Antibody Fv variants against an MTH1187 family thiamine-binding protein

The target is a bacterial MTH1187 family thiamine-binding protein: MALLAISVAPGGTGSTSVSEYVAKAIKVATEDGRVKVELGPMFSTLEGEFEDVWEVARKMHLALVEAGAPRIATSIKIDDRRDKESTIESKMSALNSRL

The starting design, numbered sequentially along each chain, is: VH: EVQLVQSGPELKKPGASVKVSCKASGYNFITNSMNWVRQAPGQGLEWMGWIIPLLGYPTYADDFKGRFVFSLDTSVSTAYLQISSLKAEDTAVYYCERVNAEHNWGQGTLVTVSS VL: DIQVTQSPSSLSASVGDRVTITCITSTDISGSLNWYQQKPGKVPKLLISGTTYLRPGVPSRFSGSGSGTDFTLTISSLQPEDVATYYCLQTSSDLSTFGQGTKVEIK

Here is the predicted structure of the unmutated complex.
Amino acid sequence: MALLAISVAPGGTGSTSVSEYVAKAIKVATEDGRVKVELGPMFSTLEGEFEDVWEVARKMHLALVEAGAPRIATSIKIDDRRDKESTIESKMSALNSRL
Amino acid sequence: EVQLVQSGPELKKPGASVKVSCKASGYNFITNSMNWVRQAPGQGLEWMGWIIPLLGYPTYADDFKGRFVFSLDTSVSTAYLQISSLKAEDTAVYYCERVNAEHNWGQGTLVTVSS
Amino acid sequence: DIQVTQSPSSLSASVGDRVTITCITSTDISGSLNWYQQKPGKVPKLLISGTTYLRPGVPSRFSGSGSGTDFTLTISSLQPEDVATYYCLQTSSDLSTFGQGTKVEIK
């Protein structure tokens, strides 16, 4: 199981706001449905098998290409834990217990 | 468990308006996508558009720009579809669909428009 | 908008037959195609997402394939409970598009 945090941002756009491009990427990821998508204010988090989170992240980037973005900045962070299950919930629980 | 419970059937005359509700439970309403889909009697599915409550703007397919409005009341986790200036061809079952790792459907709302 | 052409519009087959349903899109959609089943009187059910991803609980006789603009749903051995209308949905843009549907019946 892996967690993948992704942020996609268009560059050089005219009239389309950043949030509209982000919405298009989210739609592609959620309609795909192979991974759980948790929308966040800075990053979205994908939860699923390692190969699945990579494929969905690729699709999210390409959603901005399809939308006509002339330049795309994509940031990805992966937590791929193979010795126990890692989920959005377990990561949030571990973080909250340290606050 | 995820549930989407839609409002009951509506019988309307041409020119009237209707508001279909879709009450969601069992998931984070604000951060999940919702589609609206319609199906005229004996016809295929039509994708009408979608909304993510957190992002705050609906997207409509071309055939549904104008008379069709998606809205939300996040205090009660409820999405709405409003159709104004109803026409006979608006007669259909209207579905809400939550879209994430699971795709969950409301039971559908029949809107009948007849004189 | 991305156009989707689904064929055939209907078919009749015998129990045990292999059934193939095709969707063709007006542009490359990078494998962003879902397949839905709608049994008579029921709400639609997602069978396959992302061209090939079989949803949990869907029988293994269902499979999806394709790339670019050409996509196929296959039922390897038709069963009586597979009587339904099947729809593809392209999901690669901010506007999704359903195919016209394929009504599958038993002879």
């Amino acid at each position: 199981m892996a967690l993948l945090a992704i942020s996609v941002a268009p560059g050089g756009t005219g009239s389309t706001s950043v949030s509209e491009y982000v919405a298009k990427a989210i739609k592609v990821a959620t309609e795909d449905g192979r991974v759980k998508v948790e929308l966040g204010p800075m990053f979205s988090t994908l939860e699923g098998e390692f190969e699945d989170v990579w494929e969905v992240a690729r699709k999210m980037h390409l959603a901005l290409v399809e939308a006509g973005a002339p330049r795309i900045a994509t940031s990805i962070k992966i937590d791929d834990r193979r010795d126990k299950e890692s989920t959005i919930e377990s990561k949030m629980s571990a973080l909250n217990s340290r606050l | 468990e995820v549930q989407l419970v839609q409002s009951g059937p509506e019988l309307k005359k041409p020119g009237a308006s209707v508001k279909v509700s879709c009450k969601a439970s069992g998931y984070n309403f604000i951060t999940n996508s919702m589609n609206w889909v319609r199906q005229a009697p004996g016809q295929g599915l039509e994708w009408m558009g979608w909304i993510i409550p957190l992002l705050g703007y609906p997207t409509y397919a071309d055939d549904f720009k104008g008379r069709f409005v998606f809205s939300l009341d996040t205090s009660v986790s409820t999405a709405y579809l409003q159709i104004s200036s109803l026409k006979a061809e608006d007669t259909a079952v209207y579905y809400c669909e939550r879209v994430n790792a699971e795709h969950n459907w409301g039971q559908g709302t029949l809107v009948t428009v007849s004189s | 908008d991305i156009q989707v052409t689904q064929s055939p519009s209907s078919l009749s087959a015998s129990v045990g037959d292999r059934v193939t349903i095709t969707c063709i899109t007006s542009t490359d959609i990078s494998g962003s195609l879902n397949w839905y089943q709608q049994k008579p009187g029921k709400v639609p059910k997602l069978l396959i997402s992302g061209t090939t991803y079989l949803r949990p609980g869907v029988p293994s006789r269902f499979s999806g394939s394709g790339s670019g603009t050409d996509f196929t749903l296959t039922i390897s051995s038709l069963q009586p409970e597979d009587v339904a209308t099947y729809y593809c949905l392209q999901t690669s843009s901010d506007l999704s598009t359903f195919g016209q549907g394929t009504k599958v019946e038993i002879k």

All structures and effects on binding here are computed predictions, and none has been measured.

Once heavy Ser33→Met, heavy Asn100→Ile and light Asn34→Tyr are introduced, the predicted interaction weakens sharply. Beforehand, heavy Asn100 and light Asn34 hydrogen-bond to the target backbone at Val37 and Glu31, respectively. Isoleucine has no polar group for that role, and the other replacements add bulk, but the variant cannot be placed reliably, so the cause is uncertain.

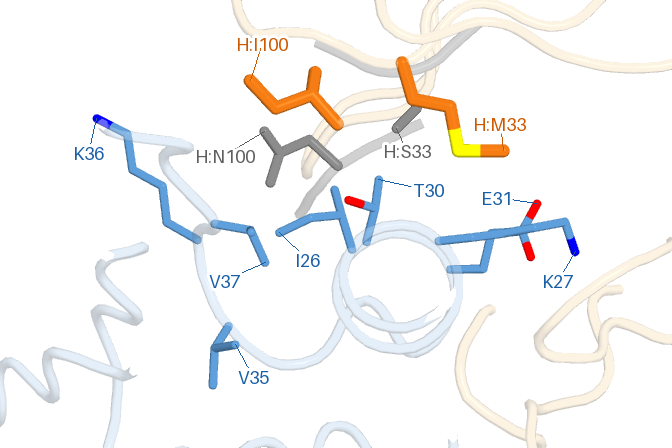
Heavy Asn100→Ile and Ser33→Met near target Ile26, Thr30 and Val37, with old side chains gray, new ones orange and target residues blue. Throughout, dashed lines are the polar contacts of just the one model drawn; the text follows the consensus of the predictions, so the two can differ.

What the variant with heavy Leu54→Tyr, heavy Val99→Tyr and light Tyr53→Trp does to predicted binding, relative to the starting design, is reduce it greatly. Originally heavy Leu54 rests on target Leu39, heavy Val99 on target Thr30 and Glu31, and light Tyr53 on target Arg34. No dependable complex emerges, perhaps because the larger aromatic side chains do not fit.

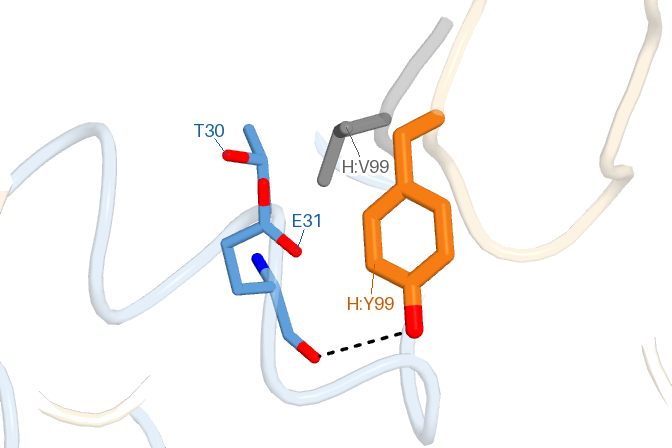
Heavy Val99→Tyr beside target Thr30 and Glu31.

As for heavy Ile52→Phe and Asn100→Ile with light Ser32→Met and Ser96→Gln, the design ends up with far worse predicted binding. The substitutions put at risk packing on target Ile26 and hydrogen bonds to target Val37 and Lys27, although the new arrangement is too uncertain to interpret. Heavy Ile100 is again a suspect, but is never tested alone.

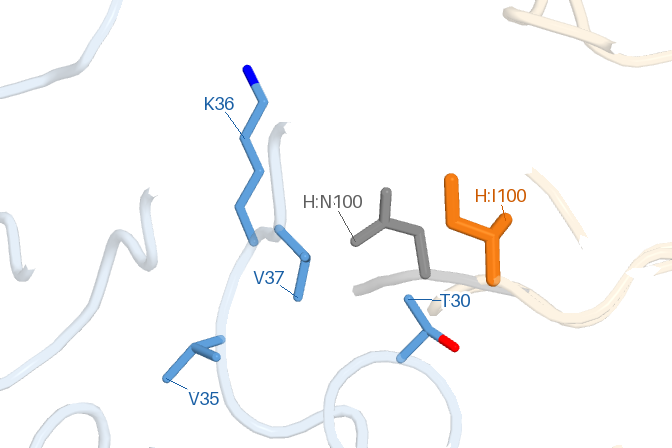
Heavy Asn100→Ile beside target Lys36 and Val37.

Should the binder carry heavy Thr31→Ser, Asn32→Ser and His103→Arg with light Thr52→Lys, its affinity is predicted to rise. Heavy Arg103 keeps the histidine's hydrogen bond to the target Thr30 backbone and adds a salt bridge and a backbone hydrogen bond at target Glu31. This charge pairing plausibly helps. Heavy Ser31 trades a hydrogen bond to target Glu38 for a backbone-to-backbone one with target Leu39. Heavy Ser32 only grazes the target, and light Lys52 makes no lasting contact. This becomes the best design so far, on which variants are now built.

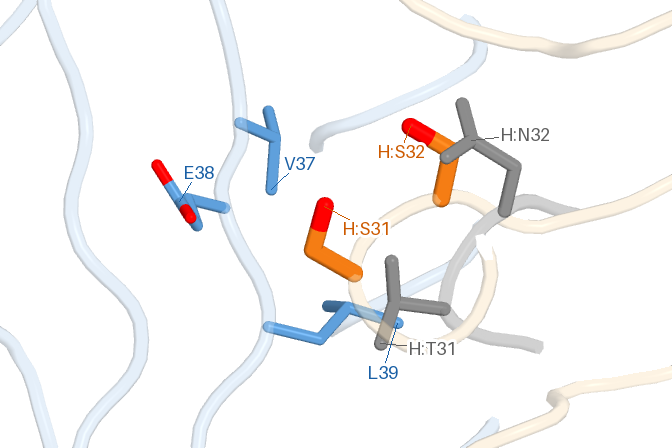
Heavy Thr31→Ser and Asn32→Ser beside target Val37, Glu38 and Leu39.

Once heavy Ser33→Ala, Asn100→Thr and Ala101→Lys and light Arg55→Gln are introduced, the predicted interaction persists essentially unaltered. Heavy Thr100 and light Gln55 give up hydrogen bonds to the target backbone at Val37 and Gly33, while heavy Lys101 still lies against target Val35. A salt bridge between light Asp94 and target Lys24 may compensate. The variant is not kept.

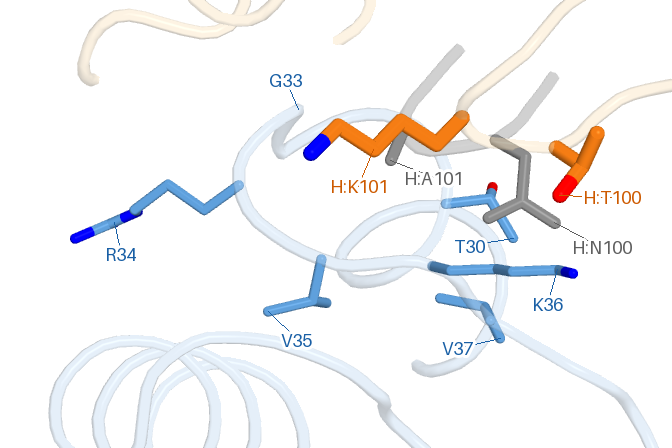
Heavy Ala101→Lys and Asn100→Thr beside target Val35, Lys36 and Val37.

What heavy Ser33→Gly, heavy Leu54→Ile and light Ser92→Gly do to predicted binding is essentially nothing. Heavy Ile54 covers target Leu39, Gly40 and Pro41 just as the similarly hydrophobic leucine does. Both serines have little or no contact to lose. The best design so far stands.

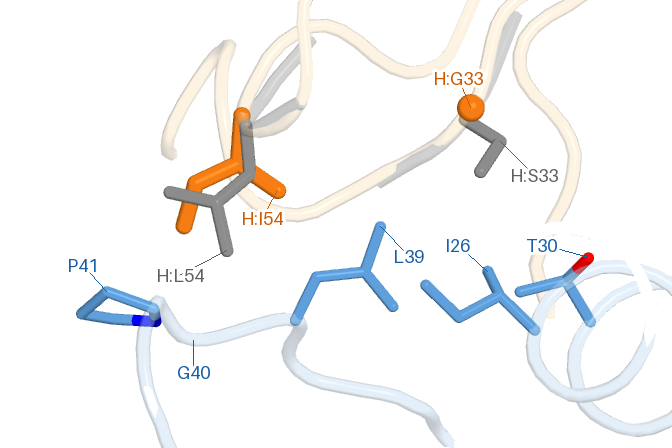
Heavy Leu54→Ile and Ser33→Gly near target Leu39, Gly40 and Pro41.

As for heavy Ile52→Met and Val99→Ile with light Gly50→His and Asp94→Tyr, predicted binding ends up worse, and the variant is dropped. Heavy Met52 extends to target Leu39, and heavy Ile99 keeps the valine's partners. Light His50 hydrogen-bonds to target Asp32 and Lys59, and light Tyr94 leans on target Lys24. These added contacts do not explain the decline.

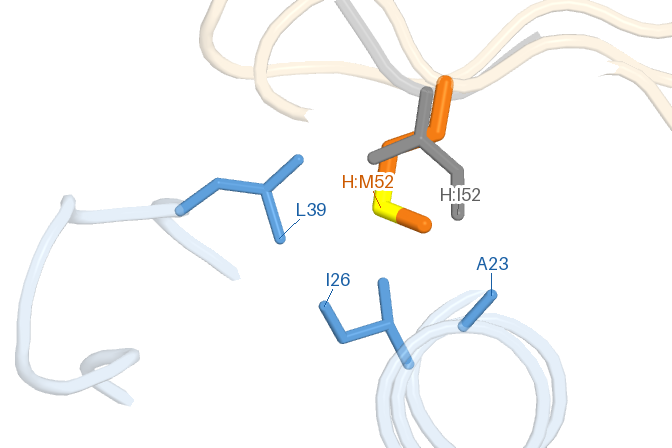
Heavy Ile52→Met beside target Ala23, Ile26 and Leu39.

Should the binder carry heavy Ser32→Lys with light Gly50→Arg and Thr91→Ser, its affinity is expected to fall. Heavy Lys32 and light Arg50 form salt bridges with target Glu38 and Asp32, respectively, and light Ser91 hydrogen-bonds to target Glu31 instead of Lys27. However, light Arg50 also sits close to target Arg34, and heavy Arg103 loses its bond to target Thr30. Repulsion and disturbed contacts may outweigh the gains. The variant is set aside.

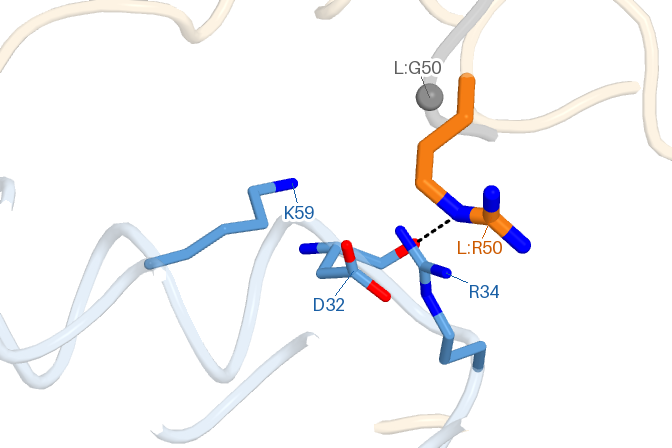
Light Gly50→Arg beside target Asp32, Arg34 and Lys59.

Once heavy Tyr57→His and Glu102→Pro are introduced, the predicted interaction strengthens, and both are carried forward. The contacts do not show why: heavy His57 gives up packing on target Ala23, and heavy position 102 has no stable partner before or after. Proline might stiffen CDR-H3, or removing a negative charge might suit the acidic patch at target Glu31 and Asp32.

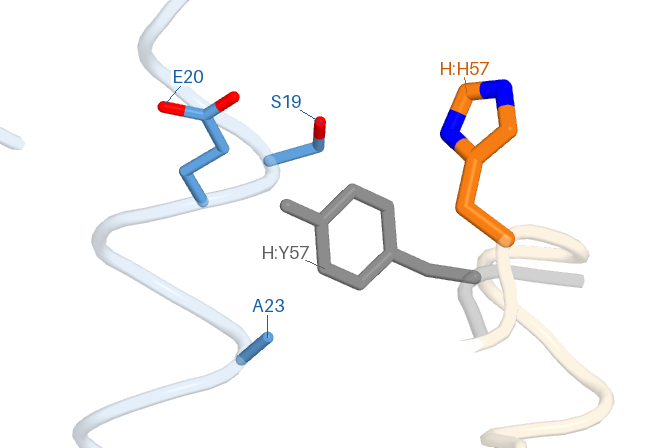
Heavy Tyr57→His near target Ser19, Glu20 and Ala23.

What light Asn34→Lys and Ser49→His do to predicted binding is reduce it severely, and neither is kept. The original small polar residues hydrogen-bond to the backbone of target Glu31 and Asp32, at the end of a helix. Larger side chains probably spoil this close approach, though there is no trustworthy model of the complex to confirm it.

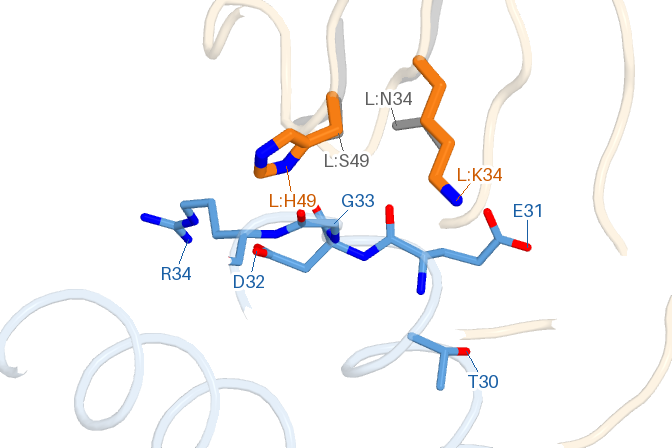
Light Ser49→His and Asn34→Lys, laid onto the earlier design's pose, beside target Glu31 and Asp32.

As for heavy Ile30→Leu and light Ser96→Asn, the design is predicted to bind about as well as before. Heavy position 30 only brushes target Leu39 either way. Light Asn96 keeps the hydrogen bond to target Lys27 and adds one to target Glu31, possibly offset by lost heavy-chain contacts with target Glu38 and Lys27. Neither is carried forward.

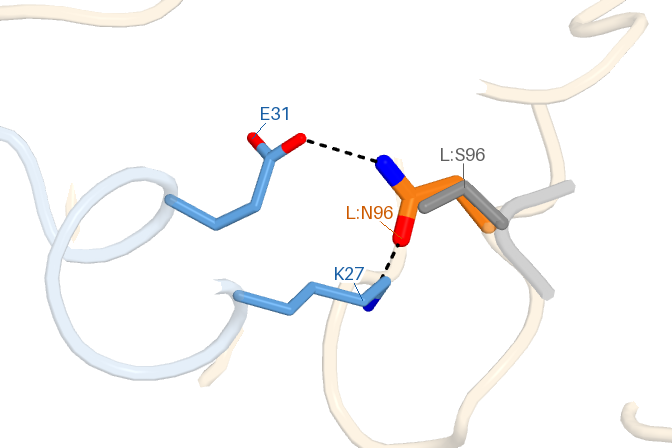
Light Ser96→Asn beside target Lys27 and Glu31.

Should the binder carry light Gly31→Asp and Ser32→His, its predicted affinity rises. Neither position previously holds a steady contact. Now light Asp31 forms a salt bridge with target Lys59, and the light His32 ring settles against target Val28 and Lys59. Bringing this part of CDR-L1 into the interface likely explains the gain, and both substitutions are kept.

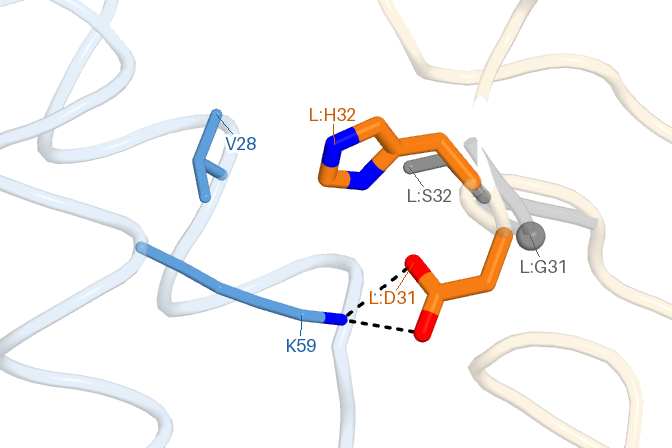
Light Gly31→Asp and Ser32→His beside target Val28 and Lys59.

Once heavy Ala101→Val and light Thr51→Ala are introduced, the predicted interaction stays about as strong. The larger heavy Val101 turns glancing contacts with target Gly33, Val35 and Lys36 into packing, without evident benefit. Light position 51 still makes no lasting contact. The best design so far is unchanged.

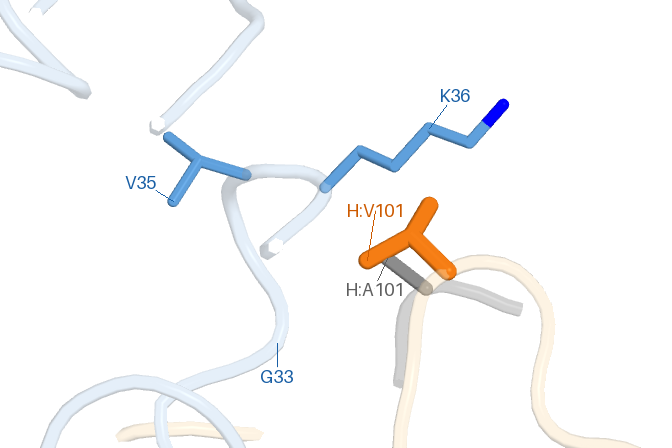
Heavy Ala101→Val beside target Gly33, Val35 and Lys36.

What heavy Pro58→Ile with light Arg55→Gln and Leu95→Val does to predicted binding is improve it, and all three are kept. The effect seems indirect: heavy Ile58 has no steady target contact, light Val95 only skims target Lys27, and light Gln55 loses the hydrogen bond to target Gly33. Small loop adjustments may be responsible, since heavy His57 now meets target Ala23, and heavy Ser31 and light Asp94 gain hydrogen bonds to target Leu39 and Lys27, respectively.

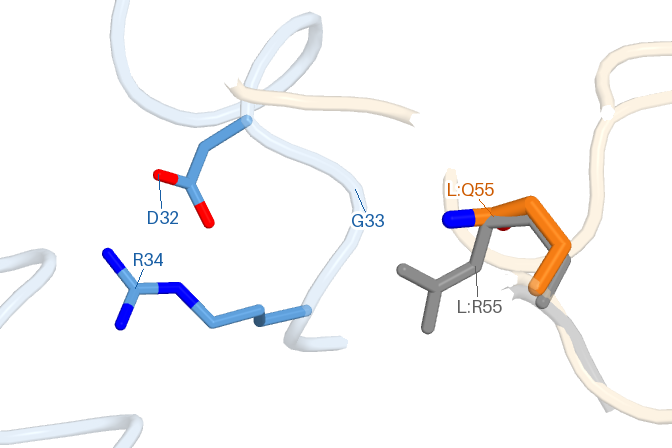
Light Arg55→Gln near target Asp32, Gly33 and Arg34.

As for heavy Val99→Arg and Arg103→His with light Tyr53→Trp and Val95→Trp, predicted binding ends up worse, and the variant is dropped. Heavy Arg99 takes over the salt bridge to target Glu31, but heavy His103 disengages, and neither holds target Thr30. Light Trp53 stays against target Arg34 without the tyrosine's hydrogen bond, while light Trp95 gains no contact. The relocated arginine apparently cannot make up for these losses.

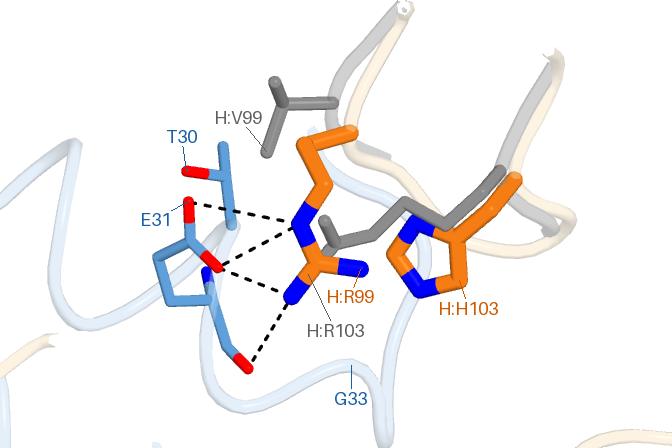
Heavy Val99→Arg and Arg103→His near target Thr30, Glu31 and Gly33.

The best design overall carries heavy Thr31→Ser, Asn32→Ser, Tyr57→His, Pro58→Ile, Glu102→Pro and His103→Arg, with light Gly31→Asp, Ser32→His, Thr52→Lys, Arg55→Gln and Leu95→Val. Its interface is confidently modelled, and it is predicted to bind far better than the starting design. Its sequence is: VH: EVQLVQSGPELKKPGASVKVSCKASGYNFISSSMNWVRQAPGQGLEWMGWIIPLLGHITYADDFKGRFVFSLDTSVSTAYLQISSLKAEDTAVYYCERVNAPRNWGQGTLVTVSS VL: DIQVTQSPSSLSASVGDRVTITCITSTDISDHLNWYQQKPGKVPKLLISGTKYLQPGVPSRFSGSGSGTDFTLTISSLQPEDVATYYCLQTSSDVSTFGQGTKVEIK

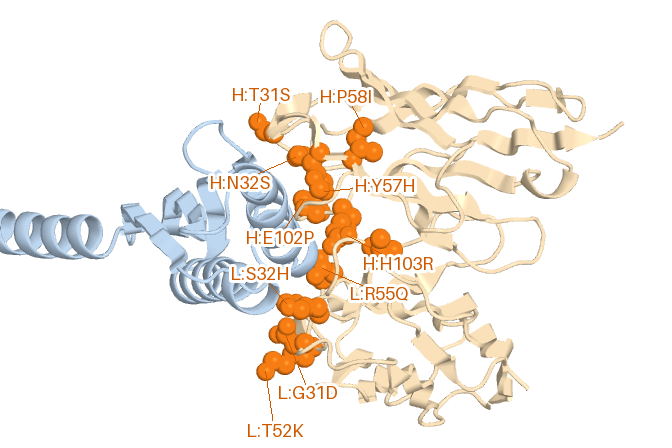
The whole final complex, with the target pale blue, the binder pale orange and side chains that differ from the start as orange spheres.

Against this target, the predictions favor a binder that surrounds the helix end at target Thr30 to Asp32, using a long positive side chain at heavy 103, a compact valine at heavy 99 and small hydrogen-bonding residues at light 34 and 49. They favor hydrophobic residues at heavy 50, 52, 54 and 55 over target Ala23, Ile26 and Leu39, with heavy Ser31 and Asn100 bonding to the target strand's backbone. Light Asp31 and His32 extend the interface to target Lys59 and Val28, while light Tyr53 and Ser96 supply hydrogen bonds to target Arg34 and Lys27.

The predictions disfavor variants with larger residues at heavy 99 or light 34, 49 and 50, isoleucine at heavy 100, or tryptophan at light 53. Each of these appears only alongside other substitutions, so individual blame is tentative. Extra contacts alone do not ensure better predicted binding, and a new charge is best placed clear of like charges such as target Arg34.